# A nanobody against a tryptophan-rich protein from Mastigocoleus

The starting design was a nanobody that sat against its target, a tryptophan-rich protein from Mastigocoleus, using all three CDR loops and part of its framework. All structures and binding outcomes here came from computation, not measurement.

Target sequence, possibly a single domain: MPKKQKYPHLLNSKWTSQKKIDGWRHFRVINRKNQSKWVYAEMVAACDPEVRFWINAQLLKDRSQWEAGWLSLREMHGGD

Starting nanobody, numbered sequentially along the chain: EVQLVESGGGLVQAGGSLRLSCVASGIIKRTRAMAWYRQPPGNERDWVATILFGIAYYADSVKGRFTVSRDNAKNTLYLQMNSLEPEDTATYYCWDINNDIWGQGTLVTVSS

Here is the predicted structure of the unmutated complex.
């Protein structure tokens, strides 16, 4: 079977970082690019368009550091 | 013009340690994220570590053995490599992800 695109729902996805990144926790993916076998996502803070950076999309799978959606601190740390 | 220069590679015995440096030869004004990659002989380039505003991320194969850090005053990115294994043999590259700038690479050879 032909290889399908890794991370098919990456663009426009929403993420919450476990640690503040330049003062923010909520991010949206606004771009993607491939480098070799790796996929990179350009993240932008939900409320500050000047806070933006590229990361390896694999990092978003690390649930100790990223959660899907824009979550409150309680949702990030409560329950589990 | 900004360029990245890696250093600190060399030949080391398995179980040994090395510290790699990546020095910007100019002022990098948008250094929000930097990464280390490595290319083993005959293989494609693989991700090793990323540092983003002091938050470090690692590939599973190096977690607990490698530490990435950055000294912004010196425009220098470091990779401390401990408990080296022959499988860590590769040319190591630093990458300024936001500006899409790569260094020339530094060779690390780990003998058994």

In CDR2, L52, F53, I55 and Y57 covered a target surface that included K19, I21 and L59. In CDR3, W95 and I97 met the target's Y40, while N98 hydrogen-bonded to the backbone of target W54. CDR1 reached the target through R32. From the framework, Y37 hydrogen-bonded to target Y40, D46 formed a salt bridge with target K37, and W47 rested against target W38 and L59.

## CDR2's tyrosine and the surrounding loops

The first candidate changed Y to D at position 57 and was predicted to bind more weakly. The tyrosine had lain against target L59 and Q65, and the variant had no reliable pose. A short, charged aspartate was probably a poor cover for the leucine.

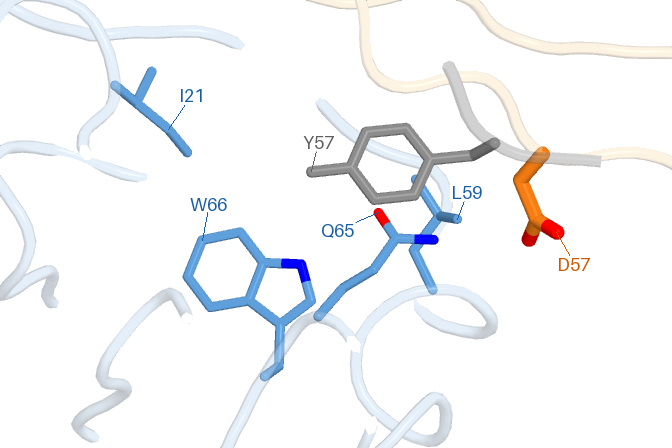
Y to D at position 57, with the old side chain in gray, the new one in orange, and target I21, L59, Q65 and W66 in blue. These views use one predicted model apiece and draw its polar contacts as dashes; the text follows the consensus of the predictions, so the two can differ.

With Y to K at position 57, predicted binding was far worse than for the starting design, and the complex was again uncertain. Since neither charge suited the site, the likelier problem was losing the ring beside target L59.

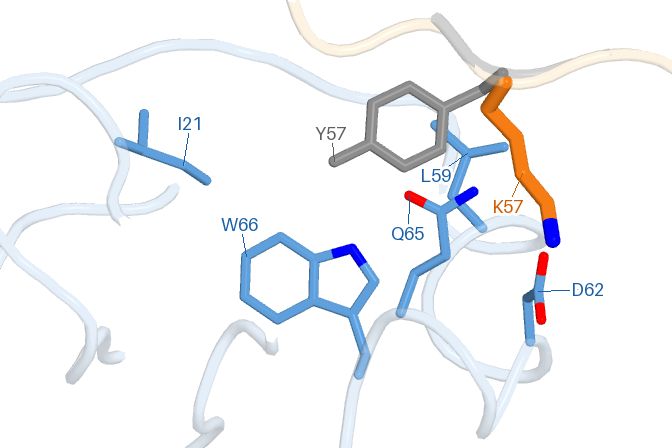
Y to K at position 57, laid onto the earlier pose near target L59, D62, Q65 and W66.

Pairing R to V at position 32 with L to Y at position 52 was predicted to be very damaging. R32 had hydrogen-bonded to the backbone of target E50, and L52 had nestled against target I21 and F53. A lost bond or a crowded hydrophobic patch could have been responsible, but no dependable structure emerged to tell them apart.

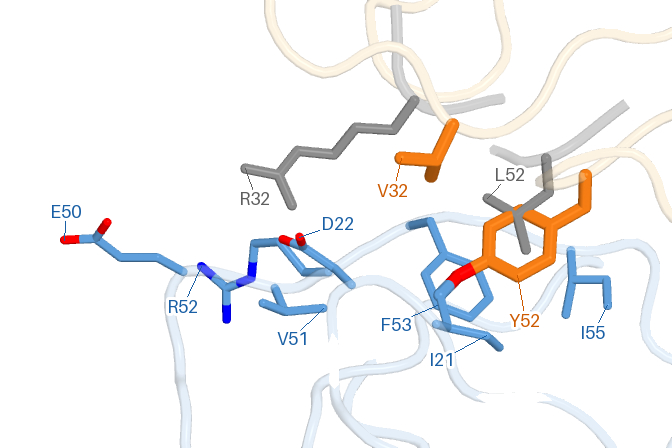
R to V at position 32 and L to Y at position 52, near target I21, E50 and F53.

The mutation Y to I at position 57 weakened predicted binding and left the nanobody's placement in doubt. Hydrophobicity alone seemed insufficient beside target L59 and Q65, perhaps because branched isoleucine lacks tyrosine's reach and flat face.

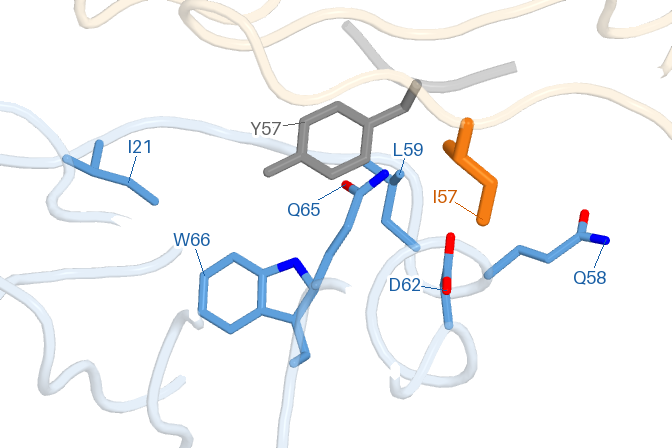
Y to I at position 57, beside target L59, Q65 and W66.

A candidate with L to Y at position 52 and N to D at position 98 was predicted to bind worse. Its pose was too uncertain to show what became of the leucine's contacts with target I21 and F53, or the asparagine's bond to target W54. Tyrosine may have been too bulky, though this pair did not isolate it.

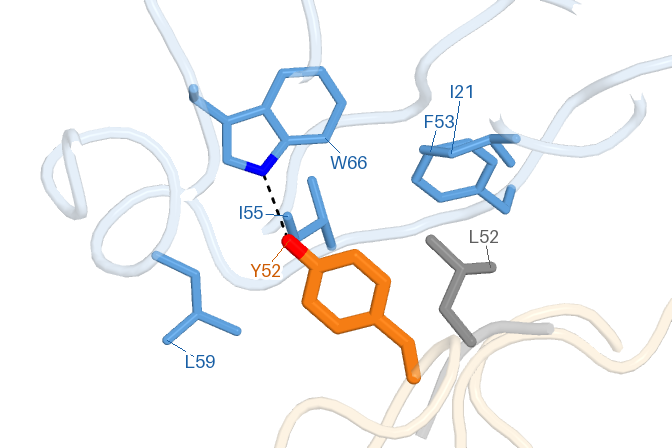
L to Y at position 52, near target I21, F53 and I55.

Changing R to F at position 32 and Y to S at position 57 gave much weaker predicted binding, with no convincing complex. Phenylalanine could not supply arginine's hydrogen bond to target E50, and serine was probably too small to span target L59 and Q65. The starting design remained the running best.

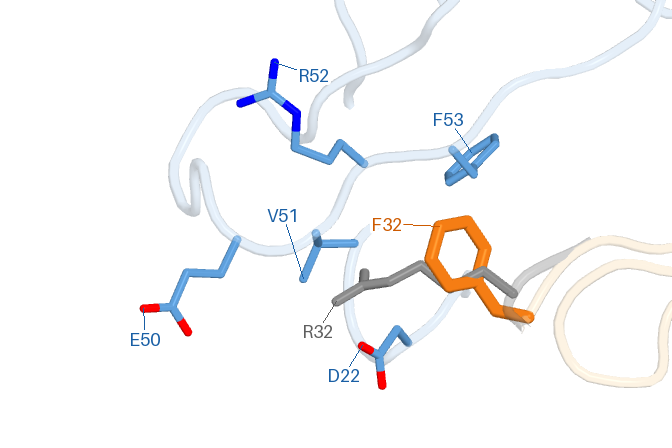
R to F at position 32, overlaid on the earlier pose near target E50, R52 and F53.

## The loops around target F53 and I21

Together, A to P at position 33 and D to E at position 100 were predicted to bind more tightly, and this candidate became the running best. In CDR1, alanine had only grazed target W54, whereas proline sat against target F53. In CDR3, D100 had lacked a steady partner, but the longer glutamate formed a salt bridge with target K33.

Either could have driven the gain, and contacts shifted elsewhere too. Binder Y37 gained a hydrogen bond to target N56, and binder R45 engaged target K37 and W38, while R32 and N98 lost their bonds to the target backbone.

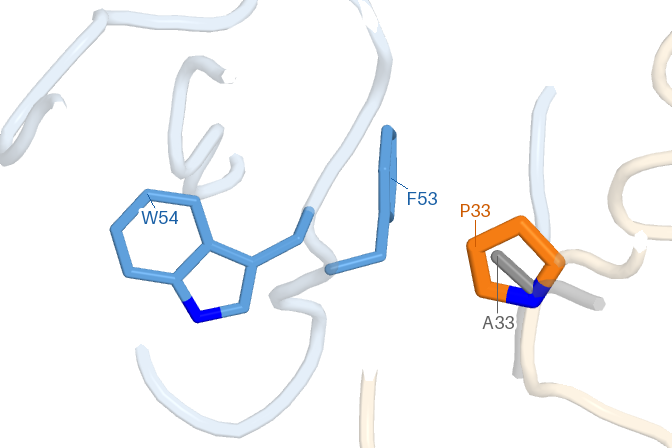
A to P at position 33, beside target F53 and W54.

On this new background, L to E at position 52 with I to N at position 55 was predicted to bind far worse. The original side chains had touched target I21, F53 and K19. The variant could not be placed reliably, plausibly because polar groups now faced a largely nonpolar patch.

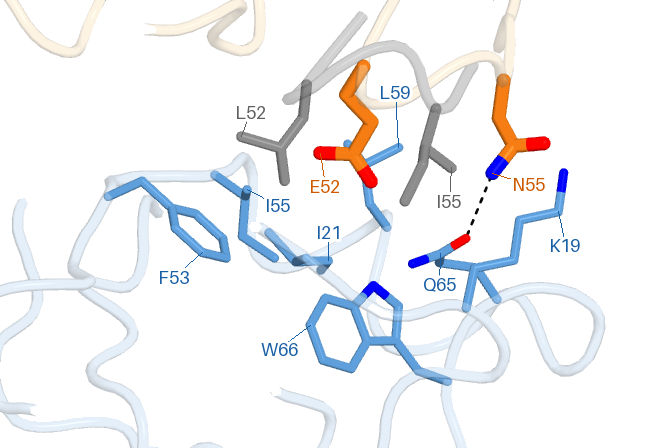
L to E at position 52 and I to N at position 55, near target K19, I21 and F53.

Next came I to F at position 55 and Y to F at position 57, predicted to be strongly damaging. Binder I55 had leaned on target K19, and Y57 by now also touched target W66. Extra bulk at 55 or the missing hydroxyl at 57 might have mattered, but there was no trustworthy pose to check.

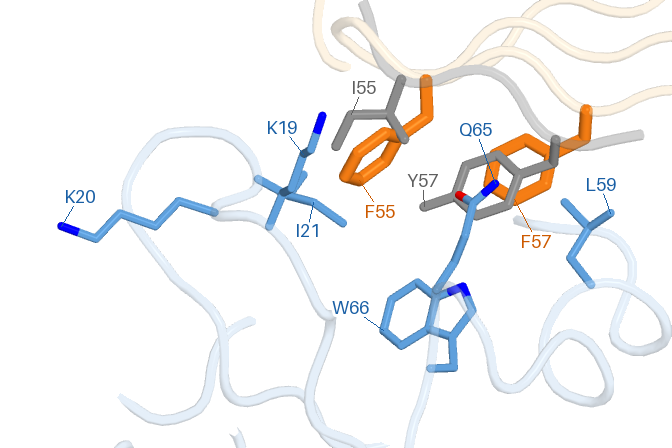
I to F at position 55 and Y to F at position 57, near target K19, L59, Q65 and W66.

Predicted binding fell sharply with P to F at position 33. Compact proline had fitted against target F53, whereas phenylalanine yielded no settled arrangement. Alanine and proline had both been accommodated, suggesting room for only a small residue.

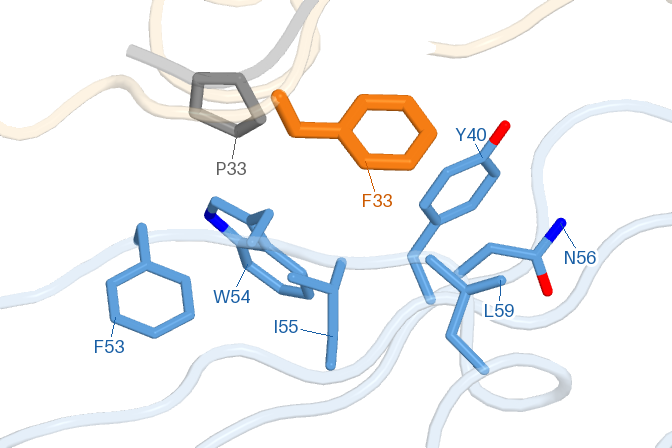
P to F at position 33, near target Y40, F53 and W54.

## CDR3 and target Y40

The mutation W to Q at position 95 was predicted to be advantageous and joined the running best. Tryptophan had touched target Q35 and Y40 and hydrogen-bonded to the latter. Glutamine kept the bond without the packing, and binder N98 gained contact with target W54. A smaller polar side chain may have let the loop settle more comfortably.

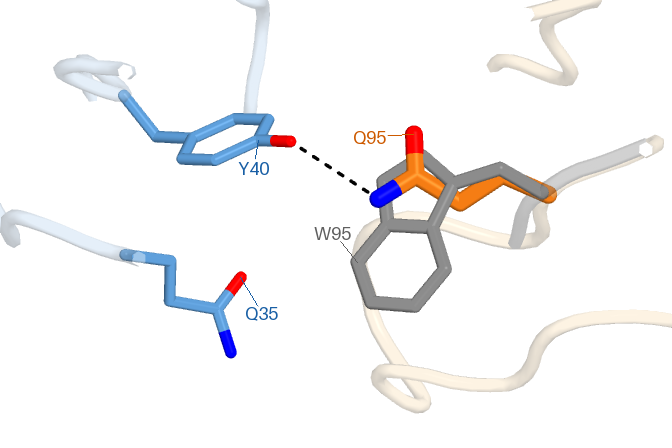
W to Q at position 95, beside target Q35 and Y40.

Combining T to Y at position 50 with I to L at position 97 was predicted to weaken binding greatly. T50 had met target L59, and I97 had lain against target Y40 and W54. The new pose was unresolved, so crowding by tyrosine and a poorer fit from leucine's branching both remained possible.

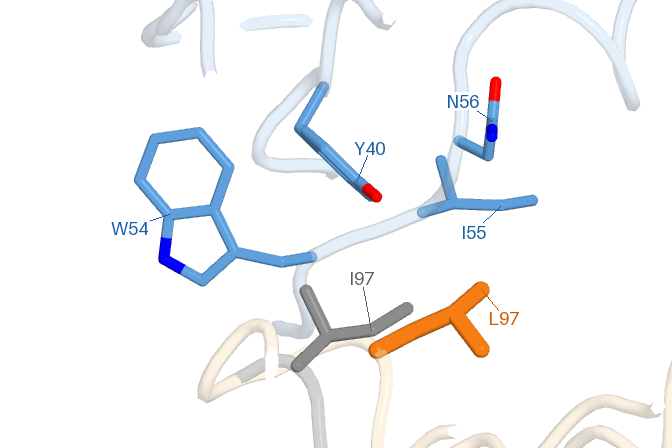
I to L at position 97, near target Y40 and W54.

## The CDR2 surface and neighboring CDR3 contacts

Tried again on the updated running best, Y to D at position 57 was predicted to bind much more weakly. No clear binding mode survived the loss of the ring against target L59, Q65 and W66, so gains elsewhere apparently had not made it dispensable.

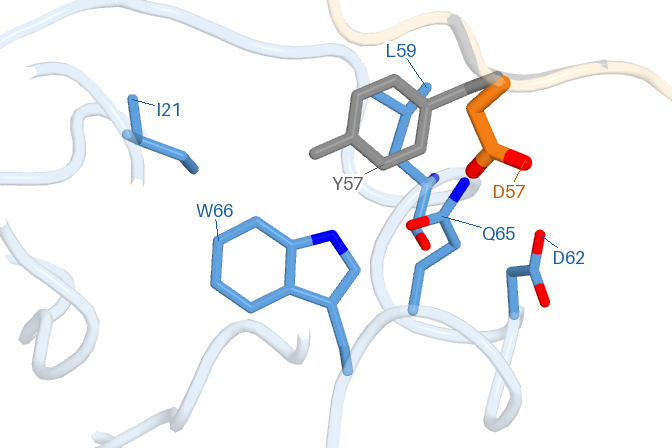
Y to D at position 57, placed on the earlier pose near target L59, Q65 and W66.

A candidate carrying L to E at position 52 and I to T at position 55 was predicted to bind far worse and lacked a credible pose. Both original residues had touched target I21. Burying glutamate there would probably be costly, and threonine offered less nonpolar surface.

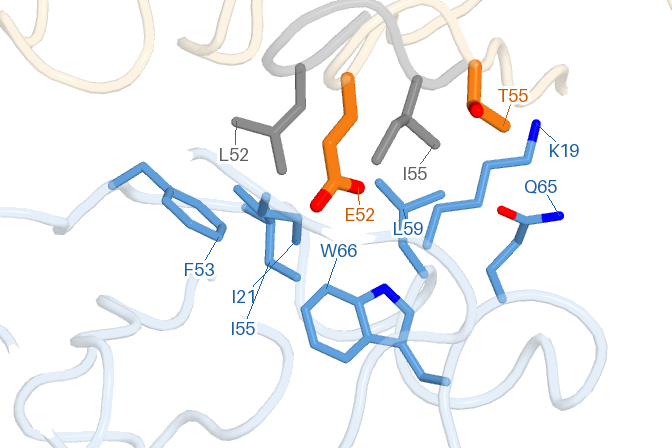
L to E at position 52 and I to T at position 55, near target K19, I21 and F53.

Changing F to H at binder position 53 was predicted to be tolerated, with binding about level, and was not carried forward. Histidine touched target I21 and D22 just as phenylalanine had, suggesting that this site could accept more polarity.

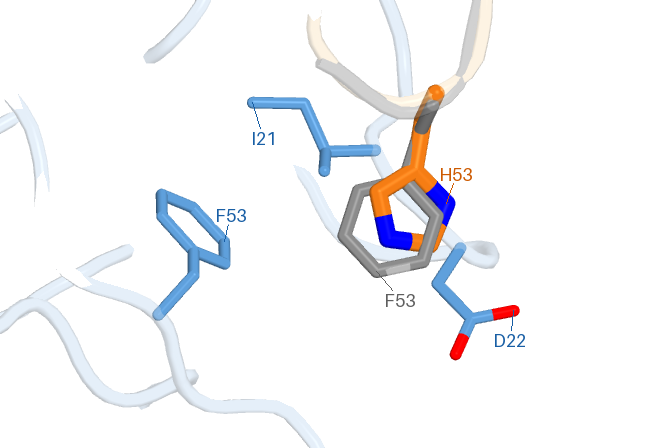
F to H at binder position 53, beside target I21 and D22.

For Y to R at position 57 with N to G at position 98, the prediction was much weaker binding and an uncertain complex. The pair removed the ring facing target L59, Q65 and W66 and the side chain touching target W54. Earlier results pointed to the tyrosine, though glycine may also have loosened CDR3.

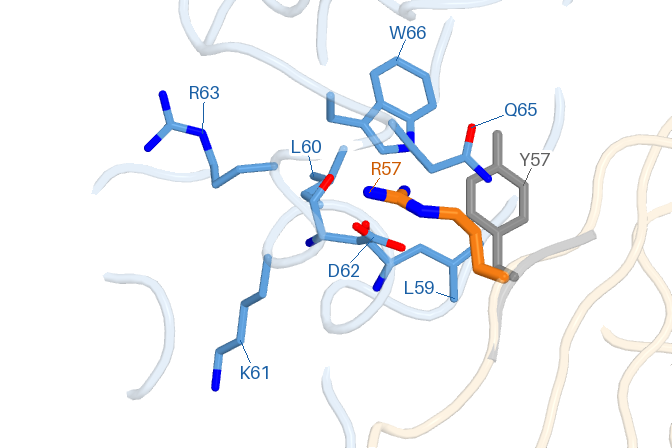
Y to R at position 57, superimposed on the earlier pose near target L59, D62, Q65 and W66.

## Beside target D22 and W54

The candidate with F to D at position 53 and I to T at position 97 was predicted to bind better and became the running best. Aspartate traded the ring's packing for a hydrogen bond to the backbone of target D22. Threonine, branched like isoleucine, stayed against target Y40 and W54.

Elsewhere, binder T31 met target D22 and binder E100 settled against target K33, while N98 lost its packing with target W54. The new hydrogen bond was a plausible contributor, but neither mutation was tested alone.

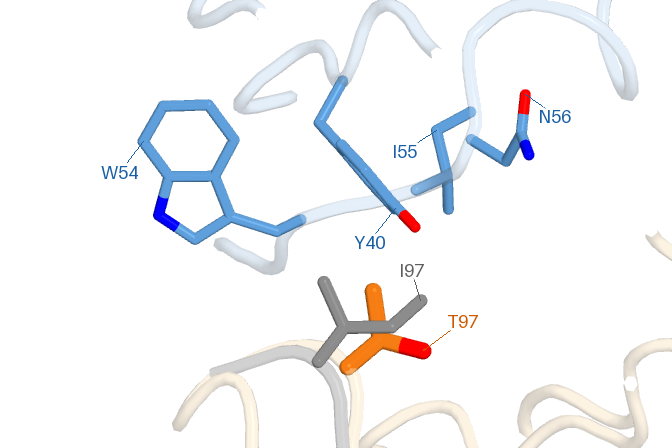
I to T at position 97, beside target Y40 and W54.

On its own, N to D at position 98 left predicted binding essentially unchanged and was not kept. Both residues touched target F53 and hydrogen-bonded to the backbone of target W54, as their similar shapes would allow. This hinted that tyrosine at 52 had caused the loss when the two were paired, although the background differed.

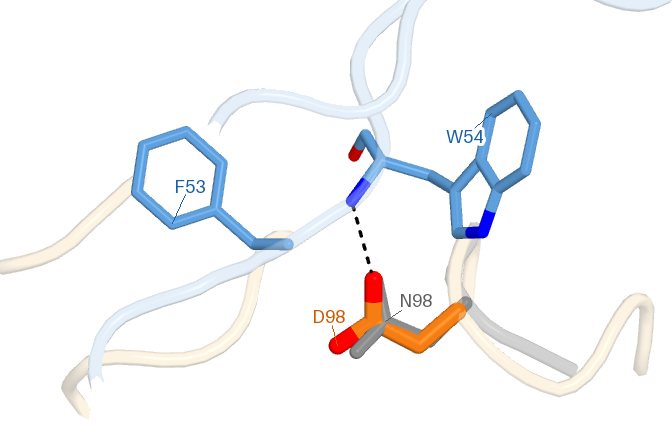
N to D at position 98, beside target F53 and W54.

The pair I to T at position 28 and I to L at position 55 was predicted to be neutral, so the running best stood. Position 28, in CDR1, had no steady target contact in either form. Leucine, similar to isoleucine in size and hydrophobicity, preserved the contacts with target K19 and I21.

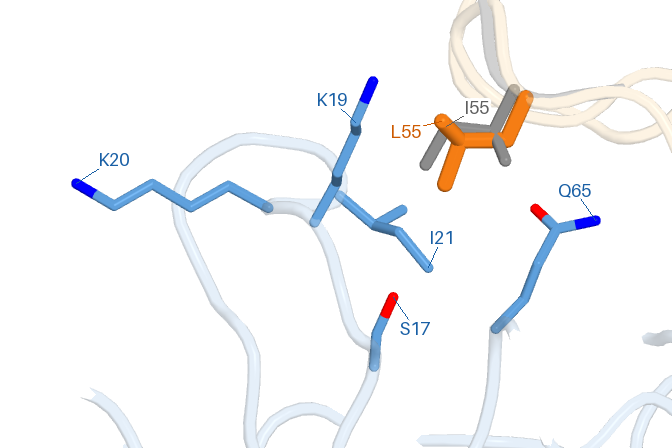
I to L at binder position 55, near target K19 and I21.

## The whole interface

The best design overall carried A to P at position 33, F to D at position 53, W to Q at position 95, I to T at position 97 and D to E at position 100. It was predicted to bind far more tightly than the start, with a confidently modelled interface.

Final sequence: EVQLVESGGGLVQAGGSLRLSCVASGIIKRTRPMAWYRQPPGNERDWVATILDGIAYYADSVKGRFTVSRDNAKNTLYLQMNSLEPEDTATYYCQDTNNEIWGQGTLVTVSS

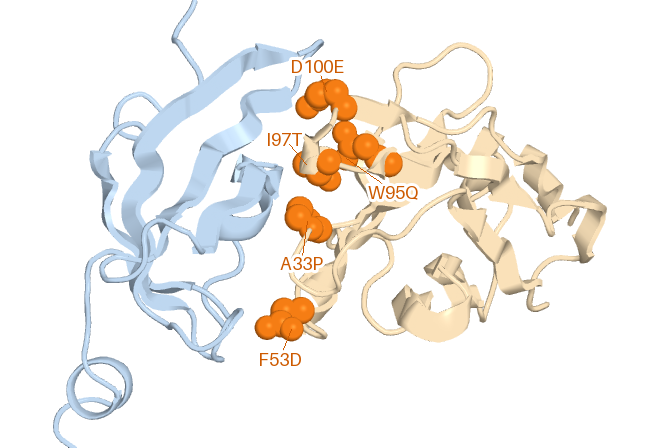
The final complex, with the target in pale blue, the binder in pale orange and side chains that differ from the start as orange spheres.

The predictions favored a closely fitted hydrophobic core in CDR2: leucine at 52 against target I21 and F53, isoleucine or leucine at 55, and tyrosine at 57 against target L59, Q65 and W66. In the final model, that tyrosine also hydrogen-bonded to W66. Framework residues Y37, D46 and W47 supported the interface around target K37, W38 and Y40, though they were never varied.

Around that core, the predictions favored compact or polar residues. Glutamine at 95 kept a hydrogen bond to target Y40 with less bulk. Proline at 33 against target F53 helped alongside glutamate at 100 reaching target K33, as did aspartate at 53 bonding to target D22 alongside threonine at 97 against target Y40 and W54. Position 98 accepted asparagine or aspartate.

The clearest things to avoid, by these predictions, were replacing the binder's Y57 and putting a large ring at 33. Charged or bulky residues at 52, and polar or aromatic ones at 55, also looked unfavorable, though that evidence came only from paired mutations.